# Designing a minibinder for an arginine-rich site on an archaeal pseudouridine synthase

How do you bind a surface that is both strongly charged and partly greasy? This site on an archaeal pseudouridine synthase, an RNA-modifying enzyme, mixes arginines and lysines with aromatic side chains and exposed backbone. A binder has to complement the charge without burying polar groups that find no partner.

Target sequence: MSGEFPMRMQRYLARSGLGSRRKCEELIDDGRVTLNGKVVSEKGVLVNQGDIVMADGRKVSPIPFRYFILNKPEGIISVNDDSRGRTWVVDLIPDGRKLGLFPAGRLDLDTTGLMLITNDGRLANRIMHPRYGIRKEYRALVKGTWTPDTLRSRLKGKVVLENGEVVDGIEVVSAFPESGDTRTVITIHEGRKHVVKRLFTAIGTRVLELERTAIGSLRAPDLEKGQWKEMDRTGIERALLS

The starting design is an acidic, 64-residue minibinder with three helices: DYDEFLASLTYEELVDLANEKFLAFVDAYYEAGMTDDEVEDEVEDDWNDFVHDLFNDWYELIDQ

Structure prediction before any mutation:
């Protein structure tokens, strides 16, 4: 298993929530780290299982894996306070930076909906990489009048994007008229940048609104925009496998 | 130059960069003939080391 012992001290400290490995090297250089009671000042020191590591007088150890789902609002939420004026998605989760949480997968600035935030790289890979076939569901408002049959015809098979990239496996779940435009639900297993928007551009329309409503079978209909909830690994895996 | 480059990124650009690089590592592992189990071991390190450092370096640069 990756991250098993022996582990370099700066990596051990970083995985314990003390910052990047560069920052953790500074702690070592400043004499603020002990290994089994002895001050560590040399680079390359290894930590073995069962060793006691202290930083600034406090015992530290790698943080366990955590999993959060978030209903991402439009844009980066700006919080106007004297120090910053902006809040990043990871900051919506208490201690999110210290827990080493990062978004798995991308949602464009103006796209809303379901997002996974985790420090578990194996799960992030499983969700994000198209080879695993986990489908994502999107609800889109697209310009113009489209019928389900017209959309299915244009999206069936391989769709060639403006840059020559090919997208396959698109399914149209529904399409209904909305004030002269069309509200459609589609599924895809693609995660490339702007892929849903580029897909509709390639068939001759444009996306006006976009929301991710599912990752595999994972849904969060009770989460308001900006809200999150924690899940355990088993719950996440069941939702992805279903 | 690394610090200057990172400091020039918005948060959205940082997330895009992190995710793009992570998936590029995964593609490279499979092109090298690694099994799913071998790739799973490597991606844990890539997420917990590379992605972690990228974000934490960025936080430190932006917060000053």
């Amino acid at each position: 298993m990756s991250g098993e012992f022996p582990m370099r001290m700066q990596r051990y400290l970083a995985r314990s929530g003390l910052g990047s490995r560069r920052k953790c090297e500074e702690l070592i250089d400043d004499g603020r780290v002990t290994l089994n009671g002895k001050v560590v000042s040399e680079k390359g020191v290894l930590v073995n299982q069962g060793d006691i590591v202290m930083a600034d007088g406090r015992k530290v150890s790698p943080i366990p894996f955590r999993y959060f789902i978030l209903n991402k609002p439009e844009g980066i939420i700006s919080v106007n306070d004297d120090s910053r004026g902006r809040t990043w998605v990871v900051d919506l989760i208490p201690d999110g930076r210290k827990l080493g949480l990062f978004p798995a997968g991308r949602l464009d600035l103006d796209t809303t909906g379901l997002m996974l935030i985790t420090n578990d790289g194996r799960l992030a890979n499983r969700i994000m990489h198209p080879r695993y076939g986990i489908r994502k569901e999107y609800r889109a408002l697209v310009k113009g009048t489209w019928t389900p049959d017209t959309l299915r015809s244009r999206l069936k098979g391989k769709v060639v994007l403006e840059n020559g990239e090919v997208v396959d496996g698109i399914e149209v779940v529904s399409a209904f008229p909305e004030s002269g435009d069309t509200r459609t639900v589609i599924t895809i297993h693609e995660g490339r940048k702007h892929v849903v928007k580029r897909l509709f551009t390639a068939i001759g329309t444009r996306v006006l609104e976009l929301e991710r409503t599912a990752i595999g079978s994972l849904r969060a209909p009770d989460l308001e925009k900006g809200q999150w909830k924690e899940m355990d690994r088993t719950g996440i895996e069941r939702a992805l496998l279903s | 130059d690394y610090d200057e480059f990172l400091a020039s990124l918005t948060y959205e650009e940082l997330v895009d960069l992190a995710n793009e690089k992570f998936l590029a590592f995964v593609d490279a592992y499979y092109e090298a003939g690694m099994t799913d189990d071998e790739v799973e071991d490597e991606v844990e390190d890539d997420w917990n080391d590379f992605v972690h450092d990228l974000f934490n370096d960025w936080y430190e640069l932006i917060d000053q």

All structures and binding effects here come from computation, not experiment. Each candidate mutates the binder and is compared with the best design so far; simultaneous mutations share the credit or blame.

## 1. V43I and V51E

Following V43I and V51E, the binder is predicted to bind much less tightly. Both valines sit in helix 3, Val43 against target Arg122 and Asn125, and Val51 against target Phe102. The candidate has no reliable placement, but a carboxylate facing an aromatic ring is a plausible liability.

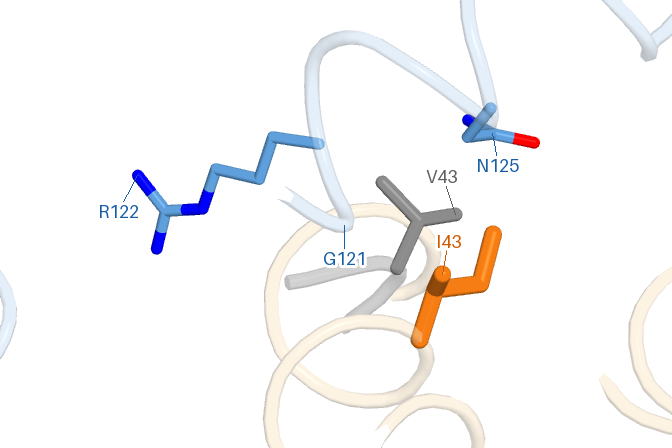
V43I near target Gly121, Arg122 and Asn125, with the old side chain gray, the new one orange and target residues blue. Throughout, dashed lines are the polar contacts of just the one model drawn; the discussion ignores those that don't recur across predictions.

## 2. E12H, W47Q and W58Q

Together, E12H, W47Q and W58Q are predicted to be detrimental to binding. In helix 2, His12 loses glutamate's hydrogen bond to the target's Leu109 backbone. In helix 3, Trp47 spans target residues including Phe102, Ala124 and Met128, whereas Gln47 reaches only Gly121. Gln58 lets go of target Trp88, and the binder moves. The combined loss of contact may explain the result.

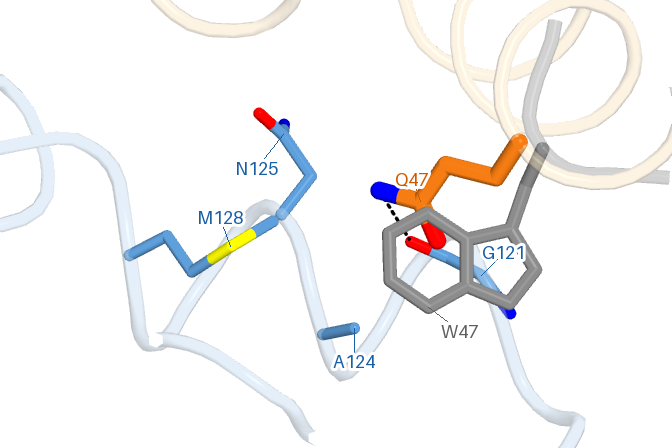
W47Q near target Gly121, Ala124 and Met128, with the old binder overlaid on the new pose.

## 3. D16N and V51T

Relative to the best design so far, D16N and V51T make a better predicted binder. In helix 2, Asn16 trades aspartate's salt bridges to target Arg106 and Lys193 for hydrogen bonds to Asp108 and the Leu107 backbone. An amide can donate hydrogen bonds where a carboxylate cannot, which may suit this loop. Thr51 only grazes target Gly100 and Phe102. Both mutations carry forward.

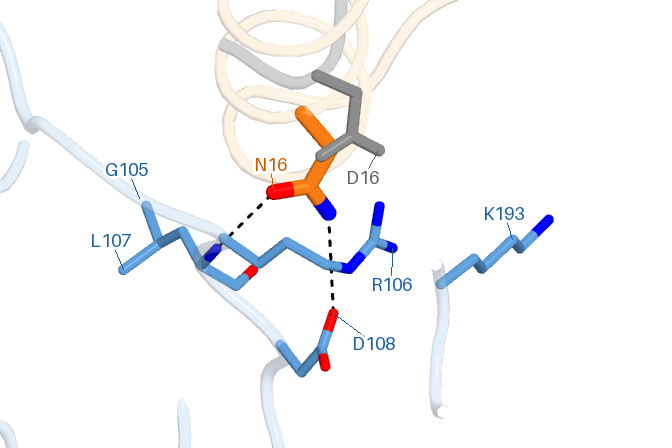
D16N beside target Arg106, Leu107, Asp108 and Lys193.

## 4. Y11A and F22Q

Bottom line on Y11A and F22Q: poorer predicted binding. Tyr11 in helix 2 covers target Trp88, Val89 and Leu107, but alanine retains only Trp88. Gln22 keeps phenylalanine's target neighbors, Asn125 and Met128, and adds a hydrogen bond to Asn125. The binder repositions, and that bond apparently cannot repay the loss of aromatic surface.

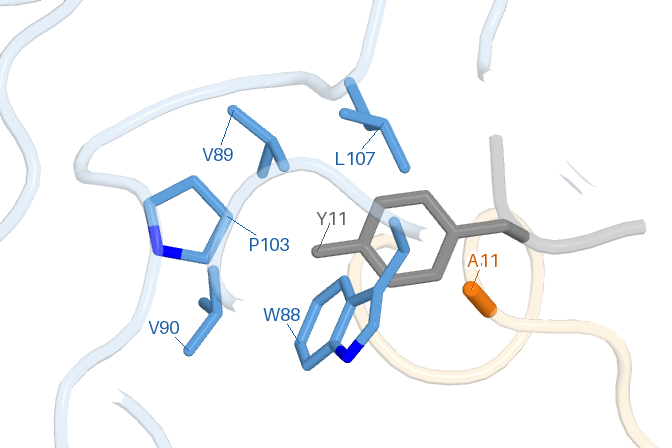
Y11A near target Trp88, Val89 and Leu107.

## 5. E20W, L23Y and V43Y

With E20W, L23Y and V43Y, the binder is expected to bind far less tightly. Glu20 normally pairs with target Arg106, Leu23 rests against target Met128 and His129, and Val43 meets target Arg122 and Asn125. No trustworthy pose emerges, so crowding by the larger rings is only a guess.

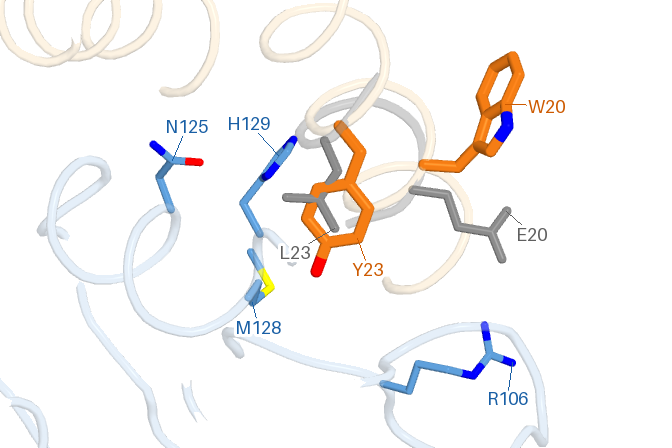
L23Y and E20W near target Arg106, Met128 and His129, with the candidate overlaid on the earlier pose.

## 6. N19Y, D46I and W47F

Applied to this binder, N19Y, D46I and W47F are predicted to hurt binding. Asn19 in helix 2 hydrogen-bonds to the target backbone at Pro103 and Gly105; tyrosine bonds at Gly191 instead. Ile46 gives up a salt bridge to target Arg21, and Phe47 covers less than tryptophan. The lost polar pairings may matter, though none is tested alone.

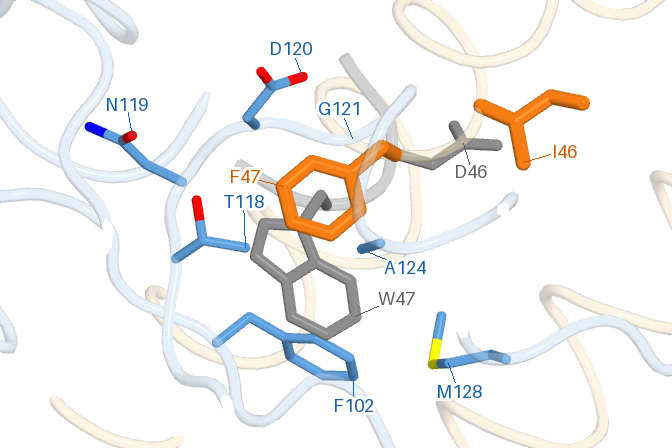
W47F and D46I, with target Phe102, Gly121, Ala124 and Met128.

## 7. E42N and D46V

Compared with the best design so far, E42N and D46V give a poorer predicted binder. Both helix 3 acids form salt bridges with target Arg21, and neither replacement holds a lasting contact. Removing charge complementarity is the likely cost.

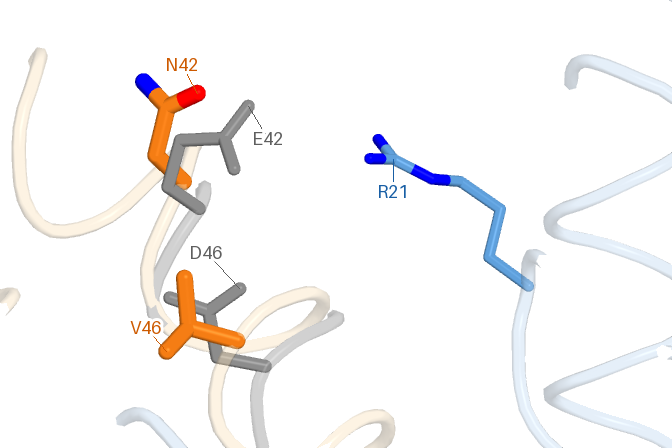
E42N and D46V near target Arg21.

## 8. Y30D and D41G

The verdict on Y30D and D41G: much poorer predicted binding. Tyr30 in helix 2 lies against target Arg131, and aspartate replaces that packing with a salt bridge. Gly41 loses a salt bridge to target Arg11, and the binder settles differently. Glycine may also weaken helix 3.

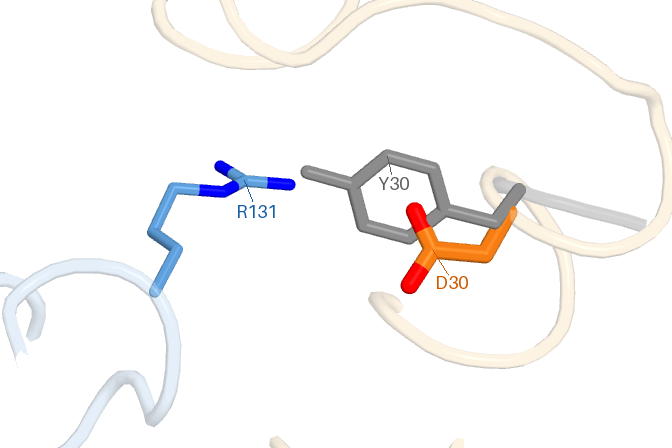
Y30D beside target Arg131, with the old binder overlaid on the new pose.

## 9. E12F, N16E and F55Y

After E12F, N16E and F55Y, the binder should bind less tightly, according to the prediction. Phe12 relieves an awkward approach to target Asp108 and reaches Lys72 and Ile77, but loses the Leu109 backbone hydrogen bond. Glu16 swaps asparagine's hydrogen bonds for a salt bridge to target Lys193. Tyr55 keeps target Arg97 and adds Phe102. The gains seemingly fall short of the lost loop contacts.

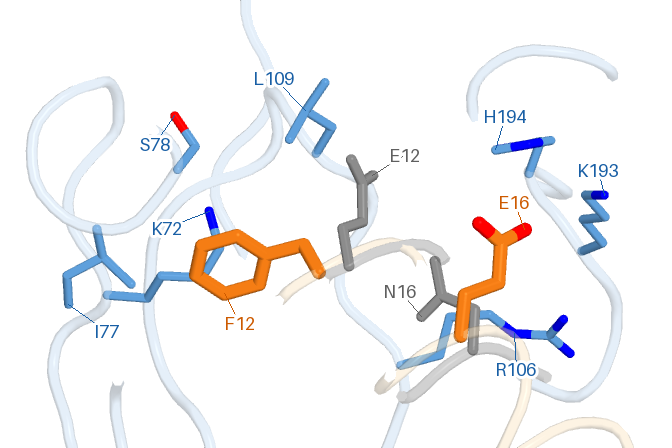
E12F and N16E near target Lys72, Ile77, Leu109 and Lys193.

## 10. N19F and D41A

N19F and D41A are predicted to work against binding. Phe19 touches target Gly105, Arg106 and Met128 but cannot make asparagine's backbone hydrogen bonds. Ala41 drops the salt bridge to target Arg11, although binder Asp49 picks one up. As with tyrosine, a ring at position 19 may be a poor match for exposed backbone.

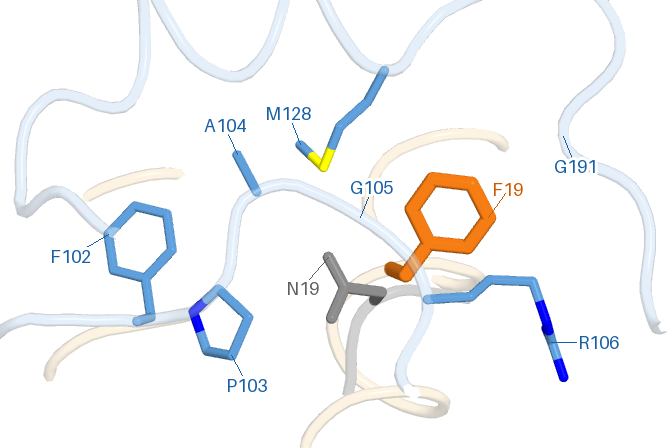
N19F near target Pro103, Gly105, Arg106 and Met128.

## 11. Y30D and Y59L

Against the best design so far, Y30D and Y59L make a far poorer predicted binder. Asp30 again trades packing for a salt bridge with target Arg131. Late in helix 3, Tyr59 contacts and hydrogen-bonds to target Arg97, while leucine touches Trp88 instead. Both arginines lose an aromatic partner, suggesting that they offer useful flat surface as well as charge.

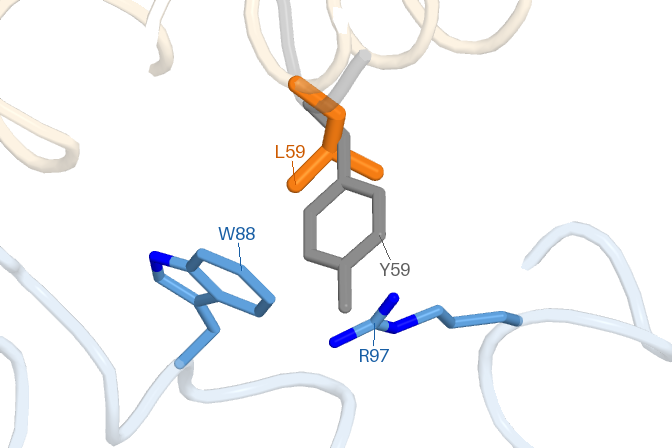
Y59L near target Trp88 and Arg97.

## 12. L23H, V43L and W47Y

Bottom line on L23H, V43L and W47Y: a large drop in predicted binding. His23 keeps target His129 but loses Met128, and Leu43 keeps target Arg122 but loses Asn125. Tyr47 hydrogen-bonds to that asparagine while leaving most of tryptophan's footprint. The binder moves, perhaps because its fit against this helical patch is disturbed.

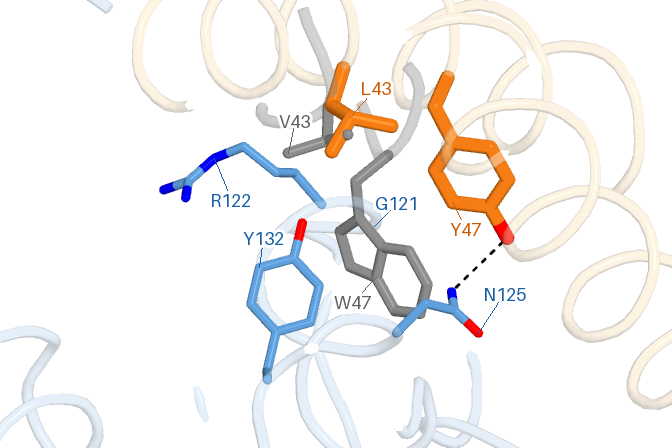
W47Y and V43L near target Gly121, Arg122 and Asn125, with the old binder overlaid on the new pose.

## 13. E12I and N16L

Following E12I and N16L, the binder is predicted to hold the target far less tightly. Both side chains lose their hydrogen bonds to the target loop from Leu107 to Leu109. In the altered pose, Ile12 touches target Ser78 and Leu16 retains only Arg106. This polar loop probably gains little from purely nonpolar partners.

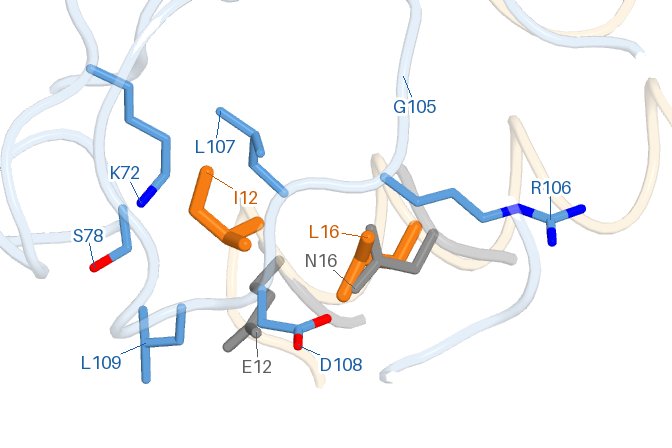
E12I and N16L near target Ser78, Arg106, Leu107, Asp108 and Leu109.

## 14. V26Y and Y30E

V26Y and Y30E are predicted to be severely detrimental. Val26 in helix 2 nestles against target Asn125 and His129, a helical turn from Tyr30 on target Arg131. The candidate cannot be placed with confidence, so contacts offer no explanation, though the result echoes the earlier acidic replacements at position 30.

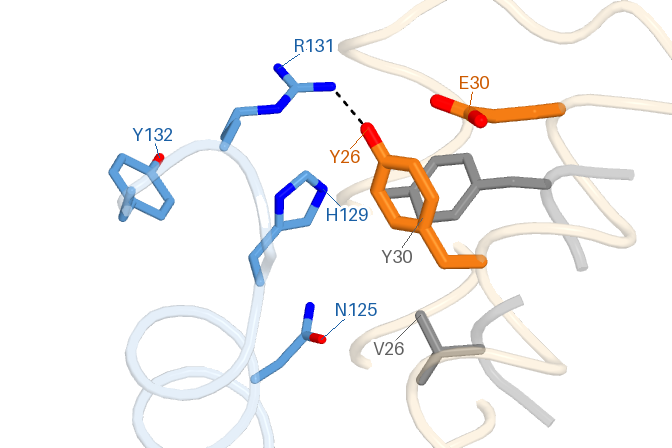
V26Y and Y30E near target Asn125, His129, Arg131 and Tyr132.

## 15. V15L, W47T and H52Q

Relative to the best design so far, V15L, W47T and H52Q make a better predicted binder. Leu15 keeps target Pro103 but leaves Phe102 and Leu107, and Thr47 surrenders tryptophan's whole footprint. Gln52 moves from histidine's place by target Gly17, Gly19 and Ser20 to contact Phe102 and hydrogen-bond to the Gly100 backbone.

The binder reseats: its Tyr11 bonds to the target's Val89 backbone, and its Tyr2 and Asp3 engage target Arg22. The new arrangement may compensate for the missing ring. Trp47 is dispensable in this combination, so its loss alone need not explain earlier setbacks. All three mutations carry forward.

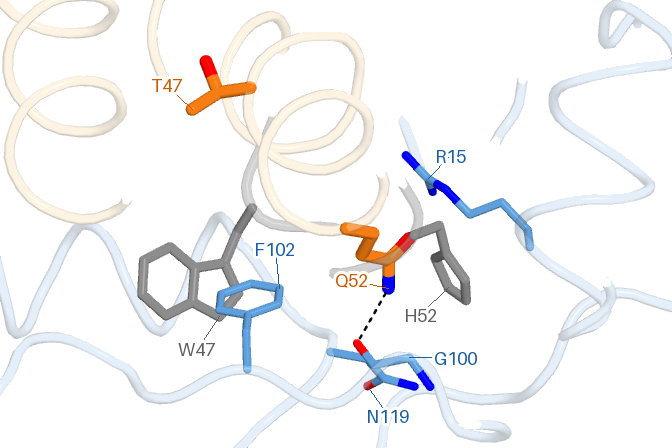
W47T and H52Q near target Arg15, Gly100, Phe102 and Asn119, with the old binder overlaid on the new pose.

## 16. D57S and Y59M

The verdict on D57S and Y59M: far poorer predicted binding. Asp57 hydrogen-bonds to target Ser20 and pairs with Arg22, while Tyr59 lies against target Trp88, Val90 and Arg97. No dependable pose results; losing both a charge and a ring may unmoor the end of helix 3.

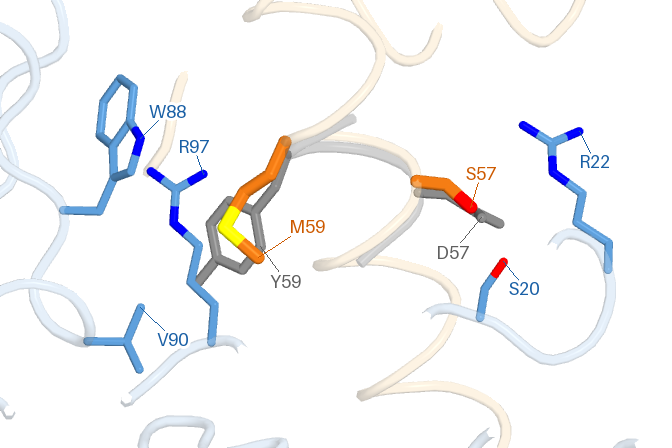
Y59M and D57S near target Ser20, Arg22, Trp88 and Arg97, with the candidate overlaid on the earlier pose.

## What this target wants from a binder

Candidate 15 is the overall best, carrying V15L, D16N, W47T, V51T and H52Q. It is predicted to bind far better than the start, with a confidently modelled interface.

Final sequence: DYDEFLASLTYEELLNLANEKFLAFVDAYYEAGMTDDEVEDEVEDDTNDFTQDLFNDWYELIDQ

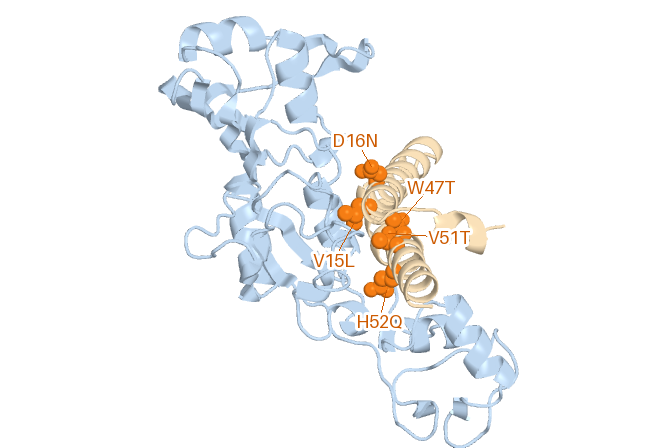
The final complex, with the target pale blue, the binder pale orange and side chains that differ from the start as orange spheres.

The predictions favor an acidic helix 3. Binder Glu40, Asp41 and Glu44 pair with target Arg122, while binder Asp45, Asp49, Asp53 and Asp57 serve the target cluster of Arg11, Arg15, Arg21 and Arg22.

They also favor aromatics at binder positions 11 and 59 around target Trp88, at 22 against target Met128, and at 30 against target Arg131. Aliphatic side chains at binder positions 23, 26 and 43 line the target surface around Asn125 and His129. Neutral amides suit the target's loops, with binder Asn16 now bonding to Arg106 and binder Gln52 to the Gly100 backbone. Position 47 can be small, at least alongside Leu15 and Gln52.

The predictions disfavor acids at binder position 30, rings at 19, nonpolar replacements at 12 and 16, extra bulk at 26 or 43, and stripping acids from helix 3. Each lesson comes from combined mutations, so treat it as a tendency.